# Side-chain changes in a nanobody designed against a Bacillaceae DUF2513 domain-containing protein

Target sequence: MPKLRVTLFHEILEQLEADQLQGTKAREYRCAVGTCTPYDVVHHAEVLLQEGFISGVVTNSKDYRDVFVDDILVKGHELLALMGNQRILAGAKQLLGETYEKATPGILLDALNLAMKQHKSIQEELAV

Starting nanobody (VHH, 112 residues): EVQLVESGGGLVQAGGSLRLSCVASGITVSNSVLAWYRQPPGNERDWVATILRDVTIYADSVKGRFTVSRDNAKNTLYLQMNSLEPEDTATYYCWDFMTDIWGQGTLVTVSS

The two are predicted to dock like this:
């Protein structure tokens, strides 16, 4: 199994939110930061699709597997929004420790939502 | 008031086992997001494991050797530590994420 990378999940979702990946094949994506193989991108896109962060279609040929990437979904937008808040992101990293960098999108979203709840609870206590 | 009390630390030979306890009050362990951290002598506090609802995640250095569990009847979080190495020597803390409350810690010393 190829290694999961939160940075690649994040980059794919960002490109879709900016309408720069919509309607493309995952194998054709070229990473903006660092390096990735077509196999890495296909694997990450498939995980995003299976977990409901993007829409698209898995395609198979006799020689390779691909994902036709359609669009980012609500969970993908939520993930990006929460990752953009540094306090929330820091809380999620604290929960996941060193495994943060290779977390699945679902686990990452769960951690971010817990960090968001903690943040709101602290803000409510300060407002009183 | 939330309180976490660790116990079970001590001196153990390399290859040995220990079980640490974190007894909670003011929170319910079954409903809480809790973690184990450790602080080796002269070093920063390092993450060991987190129990996130029905998922437990571990640092690579302890995966396969350490196991987190709970006893809901005793409102206690456990860390079972097997195949201990001298590098595991540290003060071990439990931590409640939502309240940001830490226990006092329990010292584990692994001798060769």
């Amino acid at each position: 199994m190829p290694k999961l990378r939160v940075t690649l999940f994040h980059e794919i979702l960002e490109q879709l939110e900016a309408d720069q990946l919509q309607g493309t094949k995952a194998r054709e994506y070229r990473c903006a930061v660092g390096t990735c193989t077509p196999y890495d991108v296909v694997h990450h896109a498939e995980v995003l699709l299976q977990e409901g962060f993007i829409s698209g279609v898995v395609t198979n040929s006799k020689d390779y597997r691909d994902v036709f990437v359609d669009d980012i979904l609500v969970k993908g937008h939520e993930l990006l929004a929460l990752m953009g808040n540094q306090r929330i992101l820091a809380g999620a990293k604290q929960l996941l420790g060193e495994t943060y960098e290779k977390a699945t999108p679902g686990i990452l979203l769960d951690a971010l939502n817990l960090a968001m709840k903690q943040h709101k609870s602290i803000q409510e206590e300060l407002a009183v | 008031e939330v309180q976490l009390v660790e116990s079970g630390g001590g001196l153990v030979q390399a290859g040995g086992s220990l079980r640490l306890s974190c007894v909670a009050s003011g929170i319910t362990v079954s409903n809480s997001v809790l973690a184990w951290y450790r602080q080796p002598p002269g070093n920063e506090r390092d993450w060991v494991a987190t129990i996130l609802r029905d998922v437990t995640i571990y640092a690579d250095s302890v995966k396969g050797r350490f196991t987190v569990s709970r006893d809901n009847a005793k409102n206690t979080l456990y860390l079972q530590m097997n195949s201990l190495e001298p590098e595991d020597t540290a003060t071990y803390y439990c931590w409640d994420f939502m309240t940001d409350i830490w226990g006092q810690g329990t010292l584990v010393t692994v001798s060769s």

The site on the DUF2513 domain-containing protein comprised helical segments around Leu95 and Leu114 and the loop between them. All structures and binding outcomes described here were computed, not measured. Numbering is sequential along each chain and follows no antibody scheme.

In the starting design, the binder's CDR3 residues Trp95, Phe97 and Met98 lay against the helices, as did Val33 of CDR1 and Thr50, Leu52 and Ile57 of CDR2. In the binder framework, Trp47 covered target Leu96 through Thr99, Tyr37 hydrogen-bonded to the backbone of target Gln94, and Asp60 formed a salt bridge with target Lys102 while lying near the like-charged target Glu98. Each trial changed the best design so far.

## CDR3 against the target helices

In trial 1, Phe97→Val greatly weakened the predicted interaction with the target. Binder Phe97 had spanned the helices, touching target Gly91, Leu95, Leu114, Ala115 and Gln118, with a backbone hydrogen bond to Gln118. The variant could not be placed reliably on the target. Valine is hydrophobic but short and branched near the backbone, so it probably could not fill the space occupied by the ring.

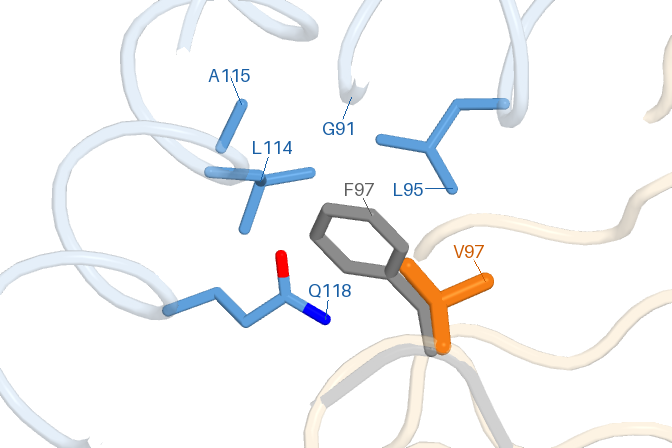
Phe97→Val is laid onto the earlier pose, with the old side chain gray, the new one orange and target Gly91, Leu95, Leu114, Ala115 and Gln118 blue. Here and below, any dashes link polar atoms that lie close in one sampled model; only those that persist from model to model count as bonds in the text.

According to the model, Phe97→Leu/Met98→Ala in trial 2 probably lowered affinity by a wide margin. Binder Met98 had extended the Phe97 patch by resting on target Lys117 and Gln118, and no dependable complex emerged with both replaced. Leucine lacks a flat aromatic face and alanine has little reach, so either could have loosened the packing.

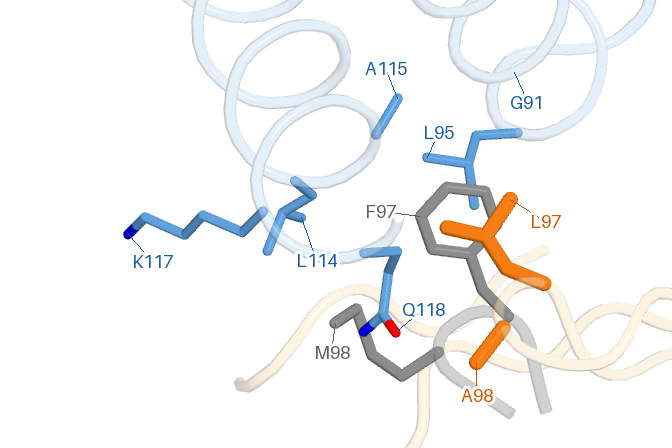
Phe97→Leu/Met98→Ala is shown with target Leu95, Leu114, Lys117 and Gln118.

In trial 3, the modelled grip of the Phe97→Leu/Asp100→Glu variant loosened. Binder Asp100 had only grazed target Gln118, and glutamate retained its charge, making loss of the ring the likelier cause. The decline was smaller than in trial 2, but with the binding mode again uncertain, contacts could not explain the difference.

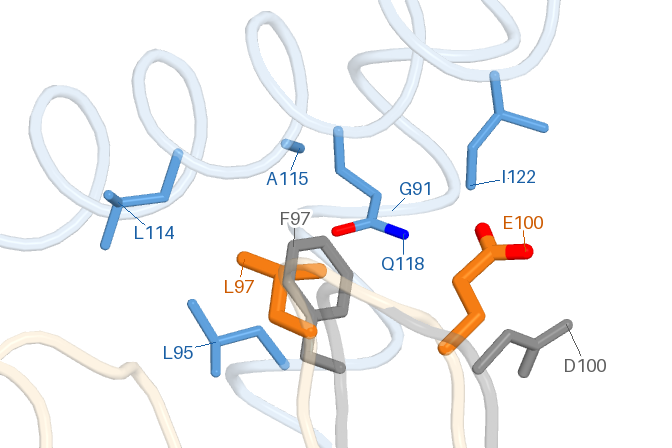
Phe97→Leu/Asp100→Glu is shown with target Leu95, Leu114, Gln118 and Ile122.

Trial 4, Trp95→Asn, sharply weakened predicted affinity. The binder's indole had lain against target Gln94, and the variant had no well-defined position. A small amide presumably could not replace that broad packing surface, even beside a polar partner. The starting design remained the best design so far.

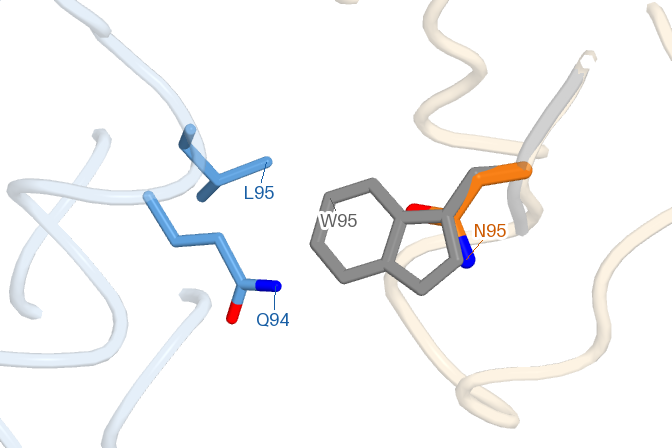
Trp95→Asn is laid onto the earlier pose beside target Gln94 and Leu95.

## The CDRs around target Gln94, Leu95 and Leu114

Against the best design so far, Val33→Thr in trial 5 likely won on predicted binding. Binder Val33 had touched target Leu95 and Leu114. Threonine kept only the Leu114 contact, while binder Leu52 gained one with target Ala111. Threonine resembles valine in shape, with a hydroxyl replacing a methyl, and may have let the neighboring loop settle differently, although no new hydrogen bond to the target explained the gain. Thr33 was carried forward.

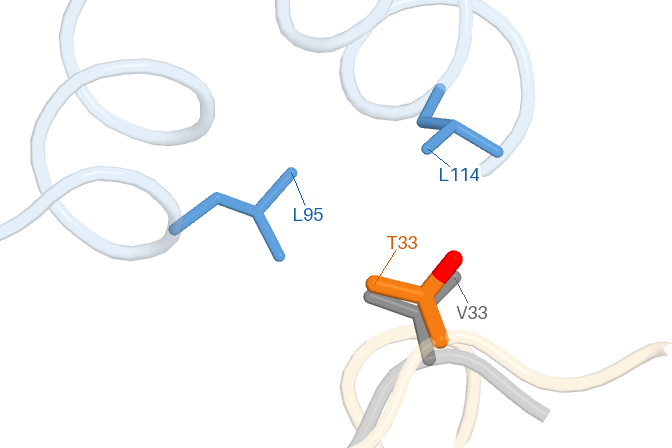
Val33→Thr is shown with target Leu95 and Leu114.

In trial 6, Thr33→Ile/Phe97→Leu seemed to hurt computed binding severely. The changes enlarged the binder residue beside target Leu114 and removed the ring bridging the helices, and no reliable arrangement was found. Crowding at position 33 was possible, but the earlier leucine variants suggested that position 97 contributed.

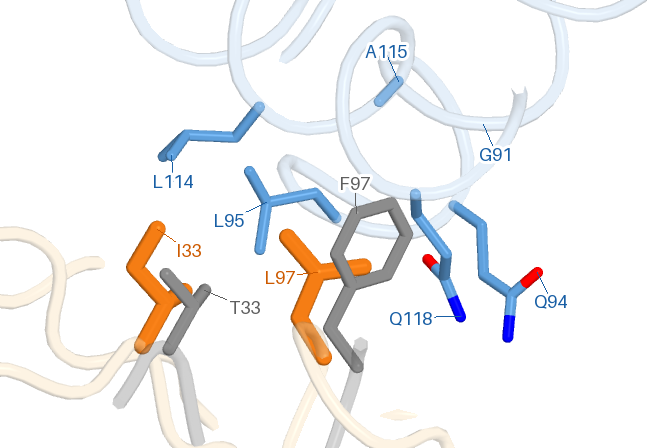
Thr33→Ile/Phe97→Leu is shown with target Gln94, Leu95, Leu114 and Gln118.

The main finding for Trp95→Phe, in trial 7, was a much weaker predicted interaction. Binder Trp95 had packed against target Gln94, whereas the phenylalanine variant could not be positioned with confidence. Taken with the asparagine result, this suggested that an aromatic ring was insufficient and that the size or shape of the indole mattered.

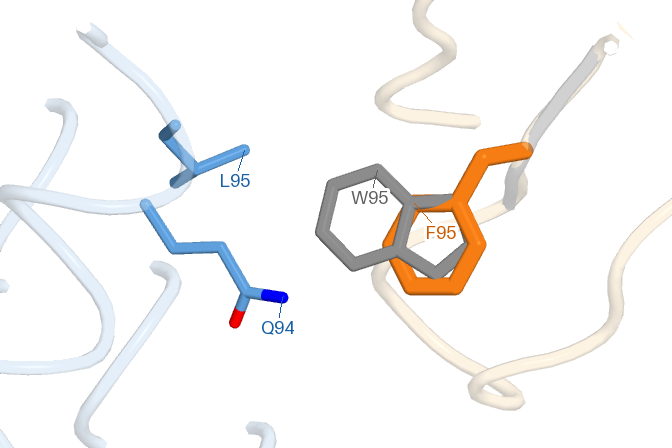
Trp95→Phe is laid onto the earlier pose beside target Gln94 and Leu95.

In trial 8, the model indicated that Leu52→Tyr/Phe97→Trp probably lowered affinity greatly. Binder Leu52 had touched target Ala111 and shared target Leu114 with binder Phe97. The new contacts were unresolved. Larger rings converging on the same helix may have crowded it, but neither change was tested alone.

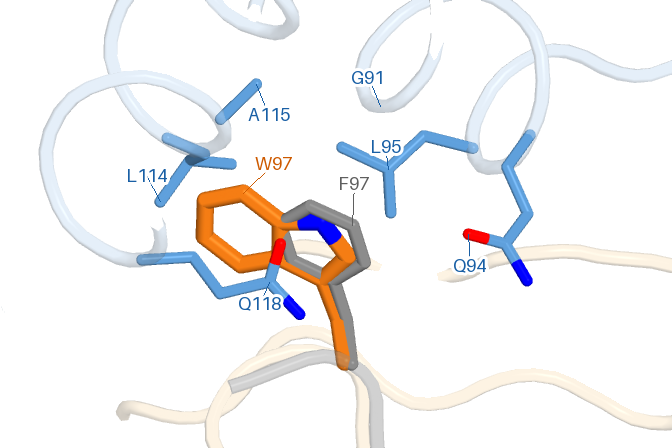
Phe97→Trp is laid onto the earlier pose among target Gly91, Leu95, Leu114, Ala115 and Gln118.

The predicted hold of the Val55→Gly/Phe97→Val variant, in trial 9, slackened greatly. Binder Val55 had made no consistent target contact, and the variant gave no trustworthy complex. Glycine could have made CDR2 more flexible, but Phe97→Val alone had already produced a large loss.

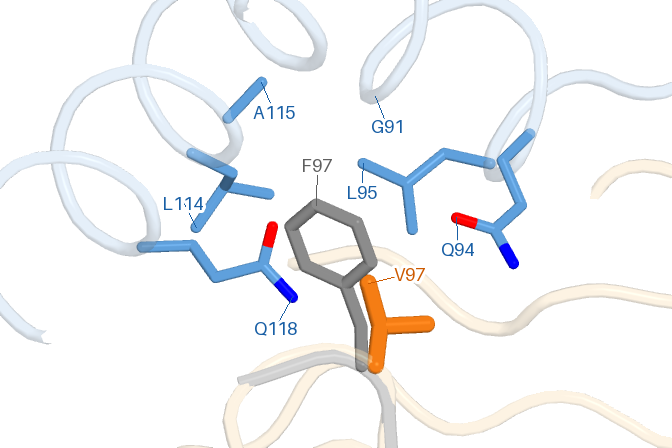
Phe97→Val is laid onto the earlier pose among target Gln94, Leu95, Leu114 and Gln118.

For Thr33→Ile/Leu52→Asn/Arg53→Gln, in trial 10, expected affinity fell steeply. Binder Thr33 and Leu52 had both rested on target Leu114, while binder Arg53 had no stable partner on the target. The variant's placement was uncertain. A polar asparagine plausibly suited the nonpolar surface of target Ala111 and Leu114 poorly, although its effect could not be separated from the others.

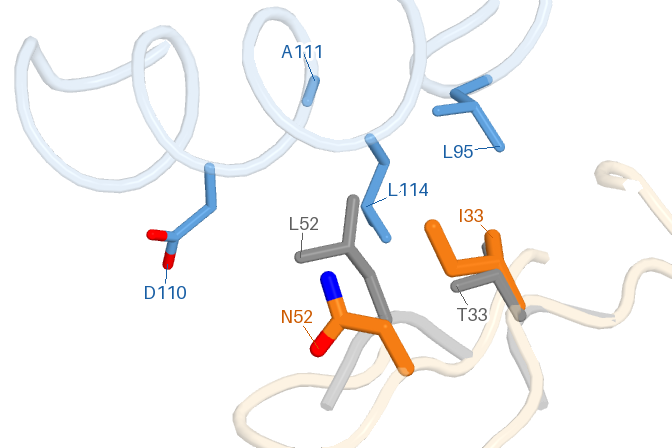
Thr33→Ile/Leu52→Asn is laid onto the earlier pose beside target Leu95, Asp110, Ala111 and Leu114.

Compared with the best design so far, Arg53→Met/Trp95→Phe in trial 11 likely lost heavily on predicted binding. Of the replaced binder residues, only Trp95 had steadily engaged the target, at Gln94, and no convincing complex was obtained. The result echoed trial 7, with methionine evidently unable to compensate for the missing indole. The Val33→Thr design was retained.

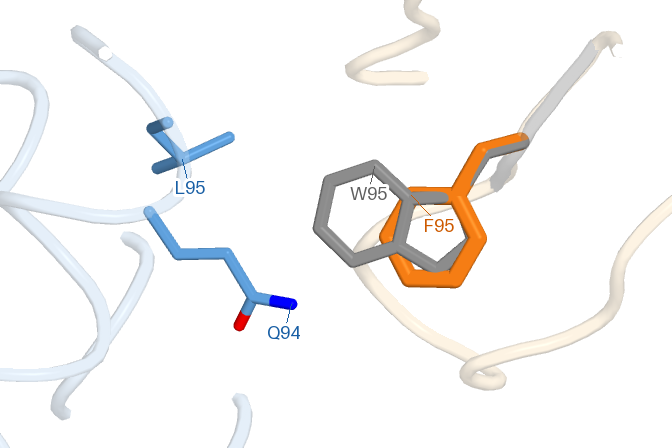
Trp95→Phe is overlaid on the earlier pose next to target Gln94 and Leu95.

## CDR2 and CDR3 along the helical face

In trial 12, Leu52→Phe/Arg53→Phe/Asp54→Ser appeared to help modelled binding. Where binder Leu52 had touched target Ala111 and Leu114, Phe52 reached target Leu95, Leu96 and Leu114. Binder Phe53 packed against target Asp110 and Leu114, which arginine had not steadily done. Position 54 stayed without a regular contact, and binder Thr33 lost touch with target Leu114.

The new rings probably buried more of the target's leucine-rich surface, though no single change could be credited. All three were carried forward.

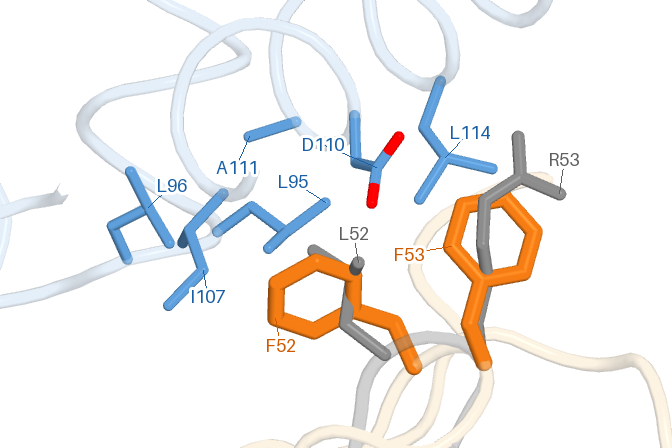
Leu52→Phe/Arg53→Phe is shown with target Leu95, Leu96, Asp110, Ala111 and Leu114.

Trial 13 showed that Ile57→Thr/Phe97→Ile greatly weakened the computed interaction. Binder Ile57 had lain against target Leu96, and threonine offered less nonpolar surface. Isoleucine at position 97, like valine and leucine, presumably could not reproduce the ring's fit between the helices. The variant had no reliable binding mode, and either change could have contributed.

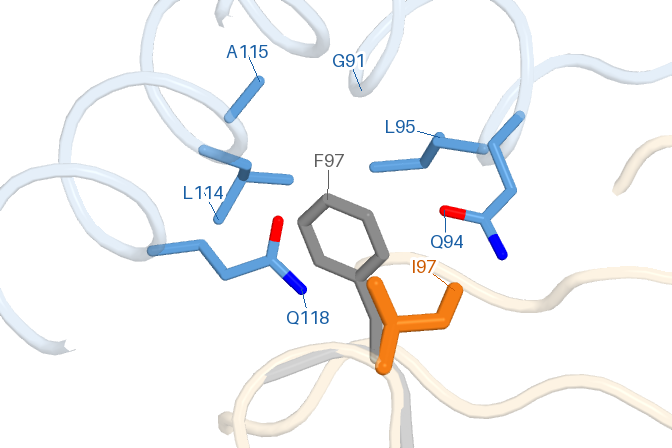
Phe97→Ile is laid onto the earlier pose among target Gly91, Leu95, Leu114, Ala115 and Gln118.

By the model's estimate, Phe52→Leu/Phe53→His/Trp95→Tyr in trial 14 probably reduced affinity sharply. The changes replaced the binder's phenyl rings on target Leu114 with smaller or more polar groups and removed the indole from target Gln94. New contacts could not be assigned. Poorer packing in both areas would be consistent with the earlier trials.

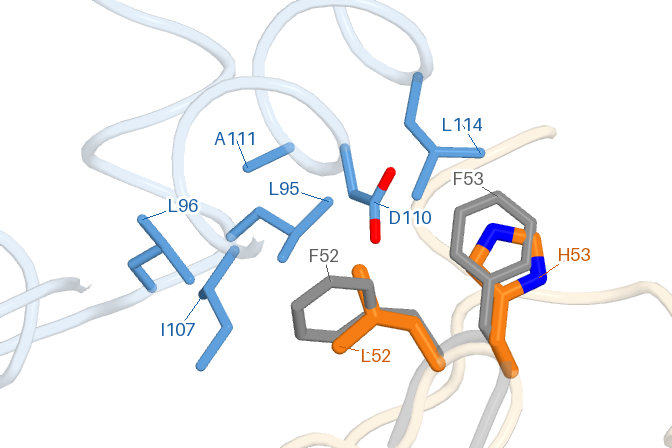
Phe52→Leu/Phe53→His is laid onto the earlier pose beside target Leu95, Leu96, Asp110 and Leu114.

In trial 15, the predicted grip of the Val55→Tyr/Ala59→Val variant tightened. Binder Val55 by then touched target Ile107. Tyrosine kept that contact and added both packing and a hydrogen bond with target Asp110. Binder position 59 only brushed target Glu98 before and after. Elsewhere, binder Phe52 gained contact with target Ala111, and binder Asp60 no longer lay close to the negative charge of target Glu98.

Tyrosine's ring and hydroxyl plausibly suited a surface where a hydrophobic residue adjoined a carboxylate. Reduced repulsion may also have helped, and the changes were not tested separately. Both were carried forward.

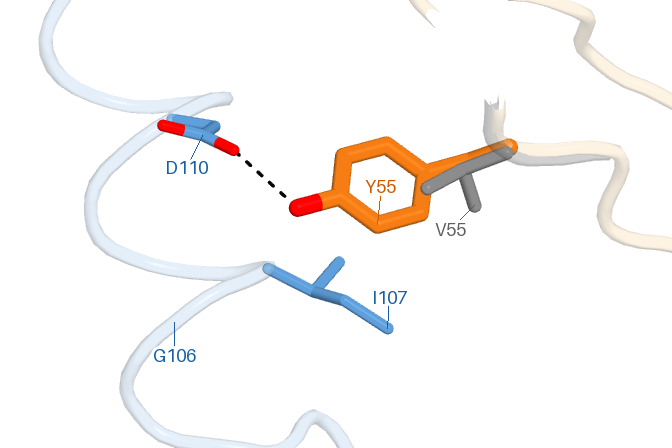
Val55→Tyr is shown with target Gly106, Ile107 and Asp110.

With Phe52→Leu/Ile57→Phe/Met98→Trp, in trial 16, predicted affinity was much weaker. Binder Phe52 had contacted target Leu95, Leu96, Asp110, Ala111 and Leu114, while binder Ile57 met target Leu96 and binder Met98 met target Lys117 and Gln118. Shrinking the first could have left a gap, and enlarging the others could have caused clashes. Without a dependable structure, these possibilities could not be distinguished.

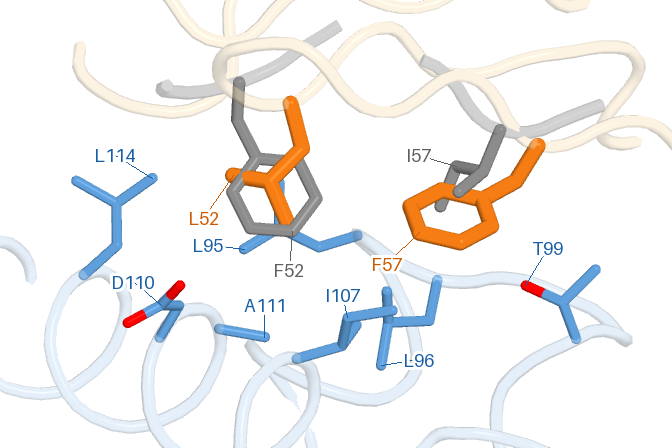
Phe52→Leu/Ile57→Phe is laid onto the earlier pose beside target Leu95, Leu96, Thr99, Ile107 and Leu114.

## The whole interface

The best design overall came from trial 15 and carried Val33→Thr/Leu52→Phe/Arg53→Phe/Asp54→Ser/Val55→Tyr/Ala59→Val. Its predicted binding was far better than that of the starting design, and its interface was modelled with confidence.

Final sequence: EVQLVESGGGLVQAGGSLRLSCVASGITVSNSTLAWYRQPPGNERDWVATIFFSYTIYVDSVKGRFTVSRDNAKNTLYLQMNSLEPEDTATYYCWDFMTDIWGQGTLVTVSS

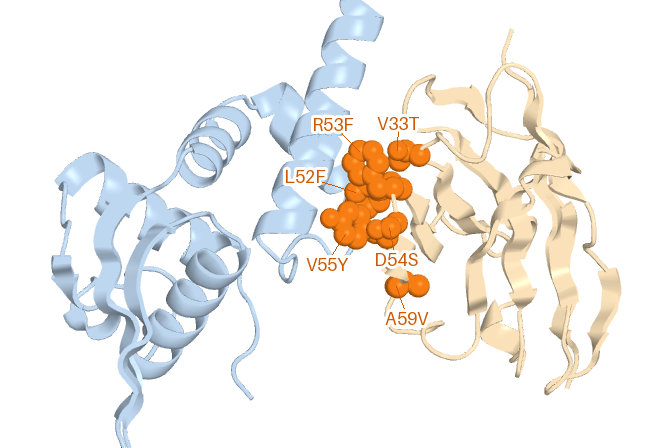
The final complex is shown with the target pale blue, the binder pale orange and side chains that differ from the start as orange spheres.

The predictions favored a binder that covered target Leu95, Leu96 and Leu114 with closely fitting, largely aromatic side chains. In CDR3, they favored Phe97 between the helices and Trp95 against target Gln94, both supported by single changes. In CDR2, they favored Phe52 and Phe53 around target Leu114, with Tyr55 packing against target Ile107 and hydrogen-bonding to target Asp110, although this evidence came from combined changes. At binder position 33, threonine was preferred to valine and ultimately rested on target Leu95.

Binder Trp47 over the target loop, Thr50 bonded to the backbone of target Leu95, and Asp60 paired with target Lys102 supported the modelled interface but were never varied. Binder Ile57 and Met98 supplied flanking nonpolar contacts and were replaced only alongside other changes.

The predictions disfavored every variant that replaced binder Trp95 or Phe97, even with another aromatic residue. With less certainty, they also argued against asparagine or tyrosine at position 52, isoleucine at 33 and added bulk at 57 or 98. Overall, they favored keeping the CDR3 rings intact while extending aromatic contact from CDR2.